A valine on one helix of the target, hemerythrin from Coprothermobacter, lies at the heart of this binding site. Its small, branched, nonpolar side chain is where the first and fourth helices of an 80-residue minibinder converge.

Target sequence: MPAITWKEEYSVGIKTVDEQHKELFARINKLFDEIPKGSKDAVLEMLDFLQDYTIFHFNAEQDLMSRAKYPGLEEHKKQHEWFKEQIRSFQEEVQNKGVGVTLTVKLNKVLVDWLINHVTKTDIQYVPYVKQAGLSF

Starting binder: QSSAEQFSRLLMRLVAIYAAMKRENGGGPVDPEAAREMLKRELYRENPAFGRLFANITDEEVEELMELLDEMAEEMRRRQ

That valine is target Val105, and binder Phe7, Leu11, Leu65 and Leu68 gather around it. The binder's third helix covers target Ile35, Pro36, Gly100 and Val101, while its fourth forms salt bridges with target Lys106, Lys109 and Asp113. All structures and all shifts in binding described here are computed, and none has been checked by experiment.

Each step makes one swap in the binder and is compared with the running best, which at first is the starting design.

## Step 1: Arg79 to Lys

Binder Arg79, near the end of helix 4, forms a salt bridge with target Asp113. With lysine in its place, predicted binding is about the same. Lys79 keeps the positive charge but finds no lasting partner, which suggests that this bridge contributes little. The starting design remains the running best.

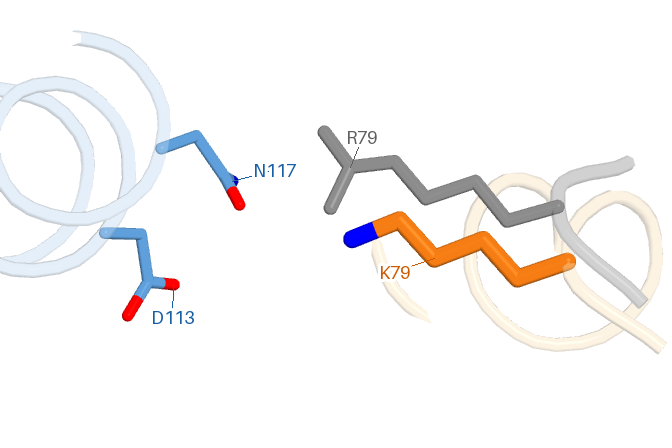
Arg79 to Lys, with the old side chain in gray, the new one in orange, and target Asp113 and Asn117 in blue. Dashes in these pictures mark polar contacts in a single prediction; the text counts only contacts that most of the models share.

## Step 2: Glu61 to Phe

Binder Glu61, on helix 4, only grazes target Thr102. The swap to phenylalanine is predicted to be severely damaging and is dropped. No reliable bound arrangement emerges, so there are no new contacts to interpret. One possibility is that a rigid ring cannot fit where the flexible glutamate does.

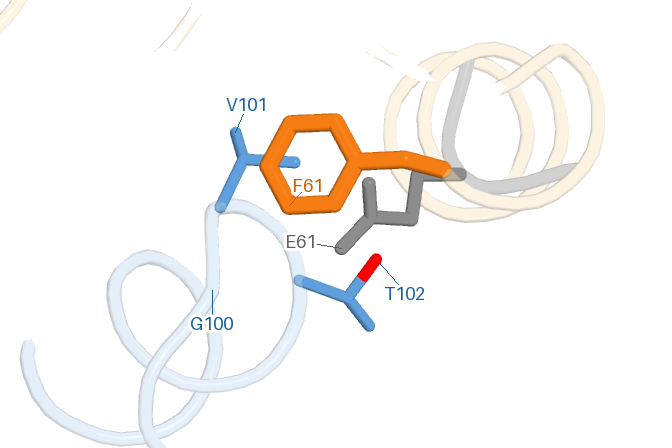
Glu61 to Phe, with the variant laid onto the earlier design's pose beside target Gly100, Val101 and Thr102.

## Step 3: Arg52 to Val

On helix 3, binder Arg52 donates a hydrogen bond to the backbone of target Pro36. Valine is predicted to be tolerated, without benefit, so arginine stays. Val52 has no persistent target contact. Elsewhere, binder Phe7 gains target Ile35 and binder Phe54 gains target Gly100, while binder Leu68 loses target Val105. The hydrogen bond appears dispensable, or else these shifts make up for it.

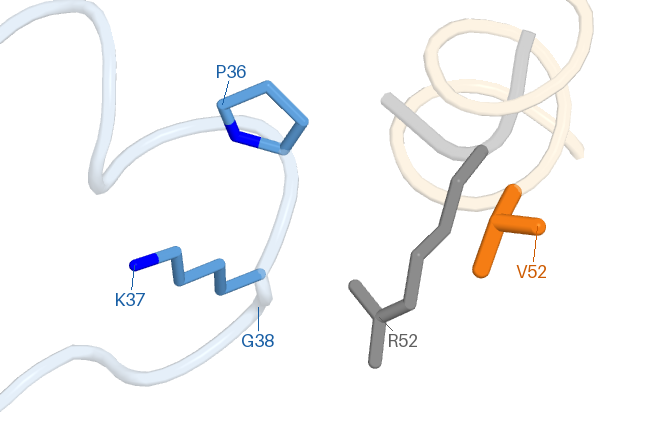
Arg52 to Val, shown with target Pro36, Lys37 and Gly38.

## Step 4: Glu5 to Ser

Binder Glu5, on helix 1, brushes Ile4 and Thr5 in the target's N-terminal loop. Serine leaves the modelled interaction essentially unchanged and is not kept. It makes only faint contact with target Ala3, so it seems to engage the loop no better. The salt bridge from binder Glu75 to target Lys109 and the hydrogen bond from binder Arg52 both disappear, at no evident net cost.

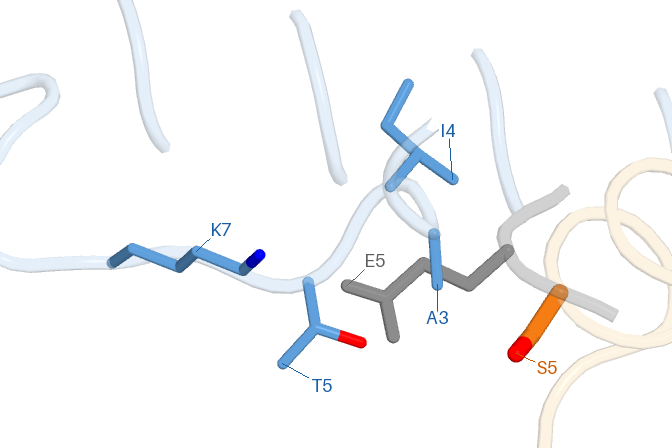
Glu5 to Ser, shown with target Ala3, Ile4, Thr5 and Lys7.

## Step 5: Glu5 to Tyr

The same binder glutamate, at the fringe of target Ile4 and Thr5, now becomes a large aromatic residue. The predicted effect is neutral, and the running best stands. Tyr5 merely skims target Pro2. There is apparently room for bulk here, but little for the ring to lie against.

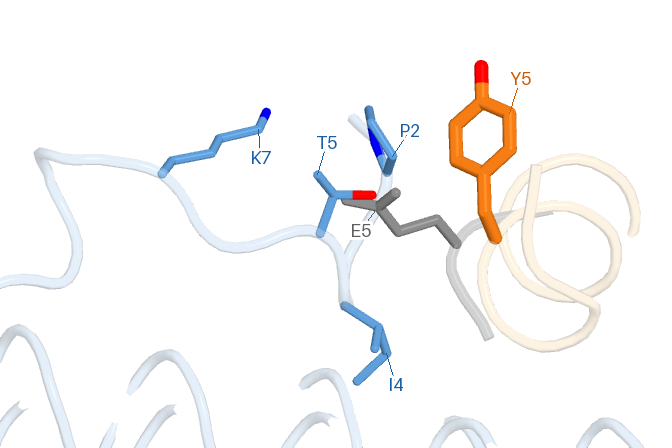
Glu5 to Tyr, shown with target Pro2, Ile4, Thr5 and Lys7.

## Step 6: Arg79 to Tyr

This swap removes the charge with which binder Arg79 pairs with target Asp113. The variant performs on a par with the running best in silico and is set aside. Tyr79 holds no stable contact, while far away binder Glu5 settles against target Ala3. Both lysine and tyrosine give up the bridge without a clear penalty, perhaps because water competes well for charges at the rim of an interface.

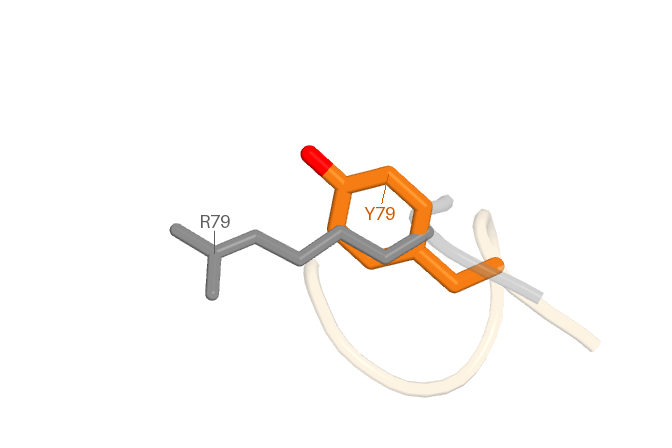
Arg79 to Tyr, with the old binder laid onto the new pose and no target residue near enough to draw.

## Step 7: Glu61 to Trp

Tryptophan, the largest side chain, replaces binder Glu61 at its glancing contact with target Thr102. The calculation strongly disfavors the swap, and glutamate stays. As with phenylalanine, the binder cannot be placed with confidence. Crowding is a plausible cause, as is the loss of the carboxylate.

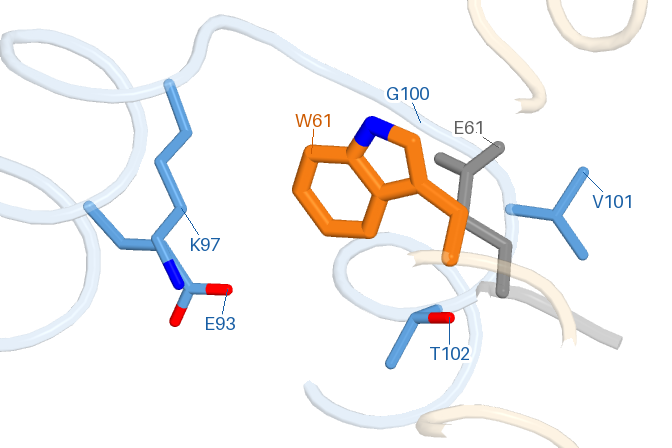
Glu61 to Trp, shown with target Glu93, Lys97, Gly100, Val101 and Thr102.

## Step 8: Phe50 to Val

Binder Phe50, on helix 3, rests against target Pro36, a common pairing of aromatic and proline rings. With valine the modelled interaction gets weaker, so the swap is rejected. The bound geometry is uncertain. Valine may be too short to reach the proline, and its branching close to the backbone also suits a helix poorly.

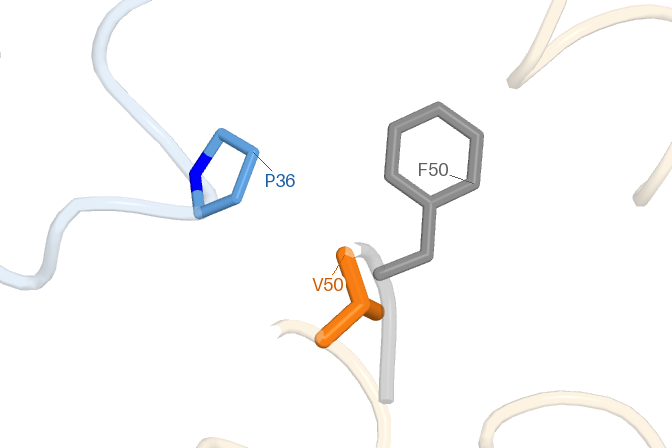
Phe50 to Val, shown with target Pro36.

## Step 9: Ser8 to Asp

The hydroxyl of binder Ser8, on helix 1, hydrogen-bonds to target Asn108. Aspartate makes no appreciable difference to predicted binding, and serine is retained. Asp8 lies against target Met1 instead, and binder Arg52 loses its bond to target Pro36. The new contact may offset the losses, or none of them may count for much.

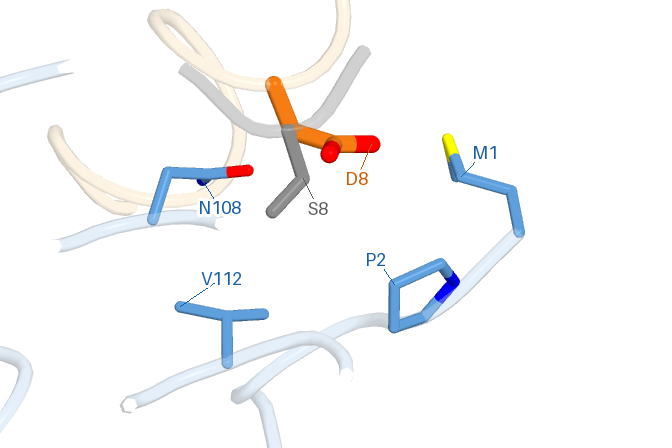
Ser8 to Asp, shown with target Met1, Pro2, Asn108 and Val112.

## Step 10: Glu61 to Tyr

Tyrosine brings a ring with a polar tip to the spot where binder Glu61 just reaches target Thr102. This variant underperforms by a wide margin in silico and is discarded. Again there is no trustworthy pose. A hydroxyl does not rescue the ring, but since all three aromatic swaps add bulk and remove charge together, they cannot separate those causes.

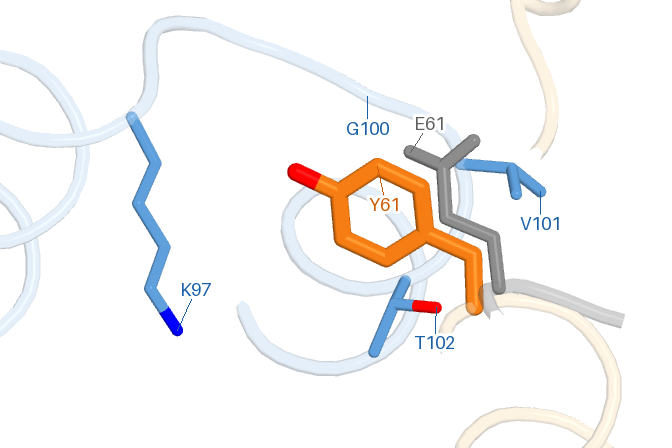
Glu61 to Tyr, shown with target Lys97, Gly100, Val101 and Thr102.

## Step 11: Phe50 to Leu

Binder Phe50, lying on target Pro36, now becomes leucine. The swap is predicted to be tolerated, leaving the running best as it is. Leu50 still reaches the proline, and binder Leu53 joins it there, although binder Arg52 lets go. Binder Ala4 adds a backbone hydrogen bond to target Asn108. Set beside valine, this suggests that position 50 needs reach or helix compatibility more than aromaticity.

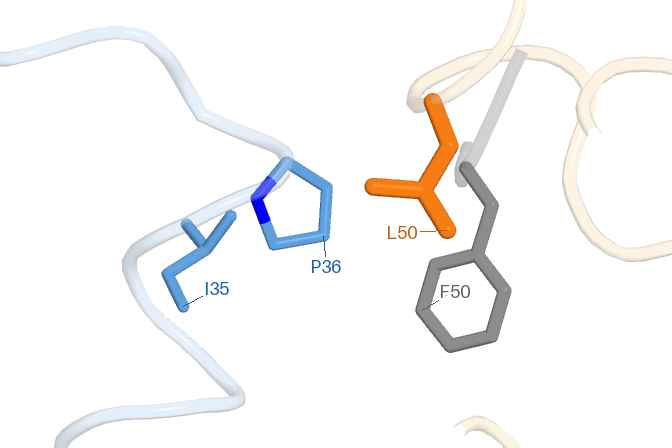
Phe50 to Leu, shown with target Ile35 and Pro36.

## Step 12: Leu68 to Met

Binder Leu68, on helix 4, sits against the central target Val105. Methionine outperforms it in silico, and this variant becomes the running best.

Met68 keeps target Val105 and extends to target Lys106. Its unbranched, flexible chain probably follows the surface better, covering both the valine and the hydrocarbon stem of the lysine. Binder Phe54 also closes onto target Gly100, and binder Glu61 onto target Thr102. The polar links from binder Arg52 to target Pro36 and from binder Glu75 to target Lys109 are lost, so the added packing seems to outweigh them.

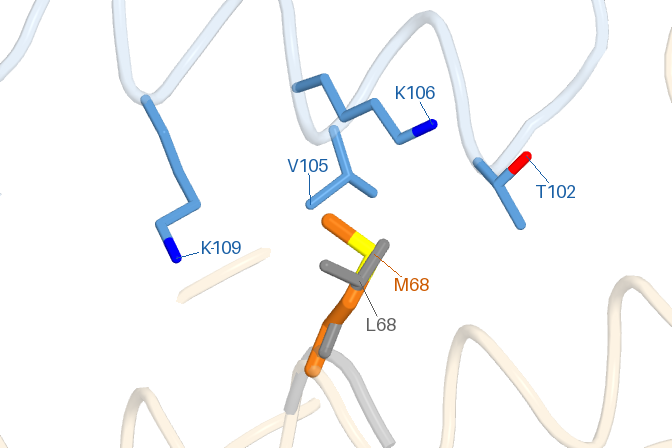
Leu68 to Met, shown with target Thr102, Val105, Lys106 and Lys109.

## Step 13: Ser2 to Leu

In the design carrying Met68, binder Ser2 lies just ahead of helix 1 and hydrogen-bonds to target Asn29. The predicted effect of leucine is negative, so serine stays. Leu2 makes no sustained contact, and its neighbours loosen too: binder Ser3 loses its packing on target Phe32 and its hydrogen bond to target Asp33, and binder Glu5 loses its bond to target Thr5. Binder Phe54 does gain target Thr104. The small polar serine likely helps seat the start of the helix.

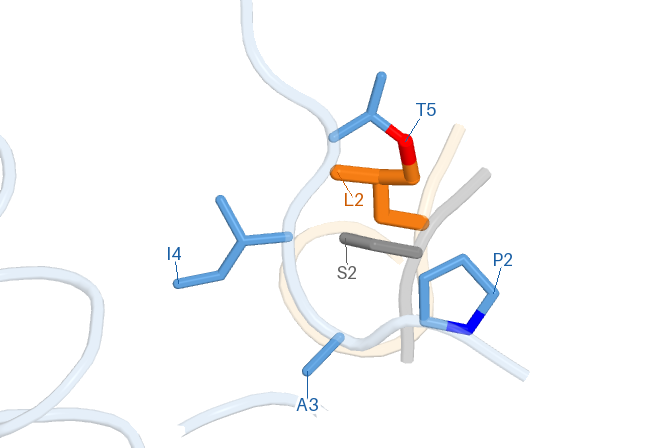
Ser2 to Leu, with the old binder laid onto the new pose beside target Pro2, Ala3, Ile4 and Thr5.

## Step 14: Glu5 to Asp

In the running best, binder Glu5 touches target Ala3 and hydrogen-bonds to target Thr5. Aspartate offers the same charge on a chain one carbon shorter. The modelled interaction gets much stronger, and Asp5 joins Met68 in the running best.

Asp5 preserves those contacts, nestles against target Ile4, and adds hydrogen bonds to the backbone of target Ile4 and Thr5. Elsewhere, binder Leu11 gains target Met1 and binder Leu65 loses target Thr102. Loops often leave backbone NH groups available, and the shorter acid probably meets them at the right distance with less flexibility to surrender. Serine and tyrosine, tried before Met68 was present, lack the carboxylate for such a grip.

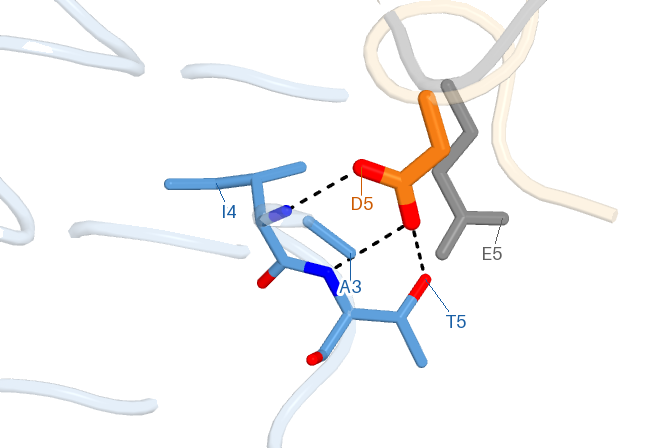
Glu5 to Asp, shown with target Ala3, Ile4 and Thr5.

## Step 15: Leu43 to Ala

Binder Leu43, on helix 2, makes only marginal contact with target Val101. Trimming it to alanine is favored by the calculation, and the swap is carried forward with Asp5 and Met68.

Ala43 has no regular target contact, so the effect looks indirect. Binder Leu53 now reaches target Thr104, and binder Glu61 hydrogen-bonds to the backbone of target Val101, while binder Leu11 leaves target Met1. Removing bulk may let the surrounding residues settle more closely around target Val101.

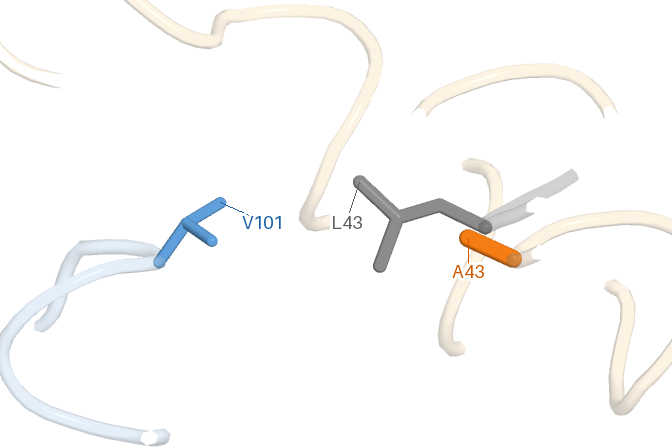
Leu43 to Ala, shown with target Val101.

## Step 16: Ser3 to Arg

Binder Ser3, on helix 1, contacts target Phe32 and Asp33 and hydrogen-bonds to the latter. The calculation is indifferent to arginine, which is not adopted. Arg3 keeps both neighbours and stretches to target Pro36, but loses the hydrogen bond and forms no salt bridge with the aspartate. The extra packing may simply balance the lost bond.

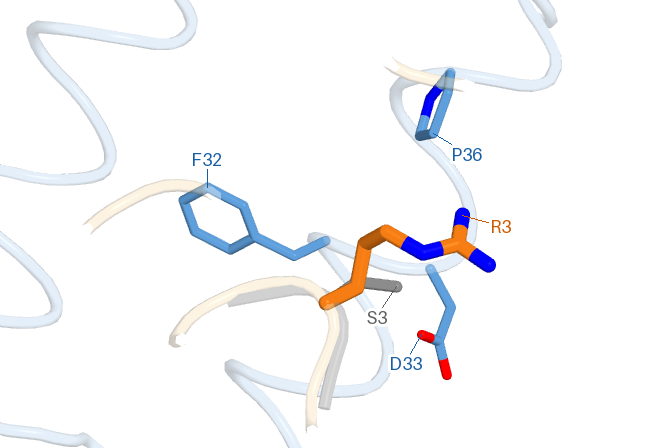
Ser3 to Arg, shown with target Phe32, Asp33 and Pro36.

## Step 17: Leu53 to Phe

Binder Leu53, on helix 3, fits against target Ile35 and Thr104. Phenylalanine roughly matches it in silico, so leucine remains. The ring retains those partners and spreads over target Pro36, Val99, Gly100 and Val101. The contacts do not explain why this broader footprint brings no predicted gain.

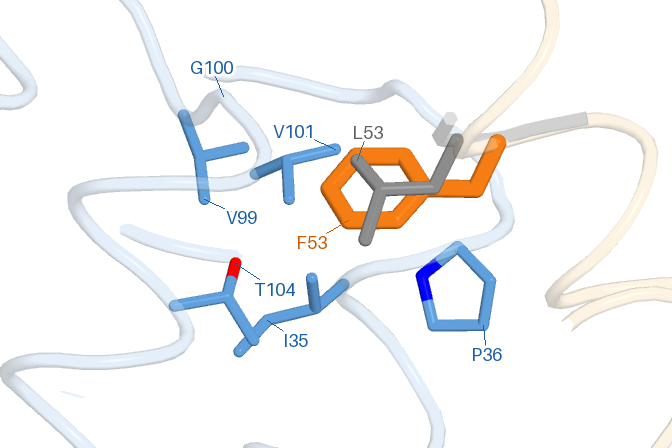
Leu53 to Phe, shown with target Ile35, Pro36, Val99, Gly100, Val101 and Thr104.

## Step 18: Val15 to Ile

Binder Val15, on helix 1, has no consistent contact with the target. The predicted effect of isoleucine is negligible, and the running best is unchanged. Ile15 does not engage the target either, as one might expect of a conservative swap outside the contact surface.

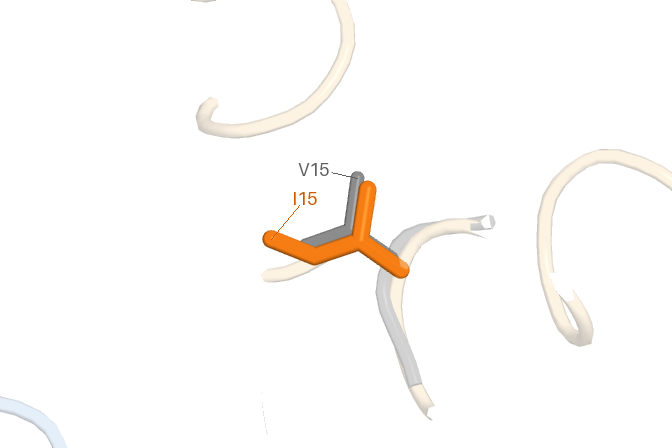
Val15 to Ile, with no target residue near enough to draw.

## The final design

The best design overall comes from step 15 and combines Glu5 to Asp, Leu43 to Ala and Leu68 to Met. It far outperforms the start in silico, and its interface is modelled with confidence.

Final binder: QSSADQFSRLLMRLVAIYAAMKRENGGGPVDPEAAREMLKREAYRENPAFGRLFANITDEEVEELMEMLDEMAEEMRRRQ

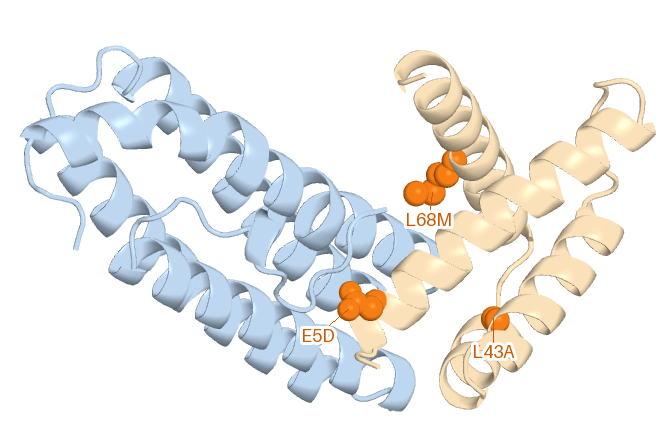
The whole final complex, with the target in pale blue, the binder in pale orange, and the side chains that differ from the start as orange spheres.

## What this target wants

The predictions favor a nonpolar centre bordered by short, well-placed polar groups. Binder Phe7, Leu11 and Met68 cover target Val105, binder Phe54 and Ile57 meet target Val101, and binder Leu53 lies on target Ile35 and Thr104. Within this group, methionine is preferred to leucine at position 68, and leucine or phenylalanine serves at 53. The others are not varied, so their importance is inferred from the structure alone.

At the binder's N-terminal end, the calculation most strongly rewards aspartate at position 5, facing the backbone of target Ile4 and Thr5. It also prefers serine to leucine at binder position 2, beside target Asn29. Around target Val101, it favors a small alanine at binder position 43 and retaining glutamate at 61.

The swaps to avoid in the binder, by these predictions, are aromatic rings at 61 above all, then leucine at 2 and valine at 50, where phenylalanine or leucine is acceptable. The polar contacts of binder Ser3, Ser8, Arg52 and Arg79 appear individually replaceable, so a hydrogen bond or salt bridge in the model is not by itself a reason to preserve a residue.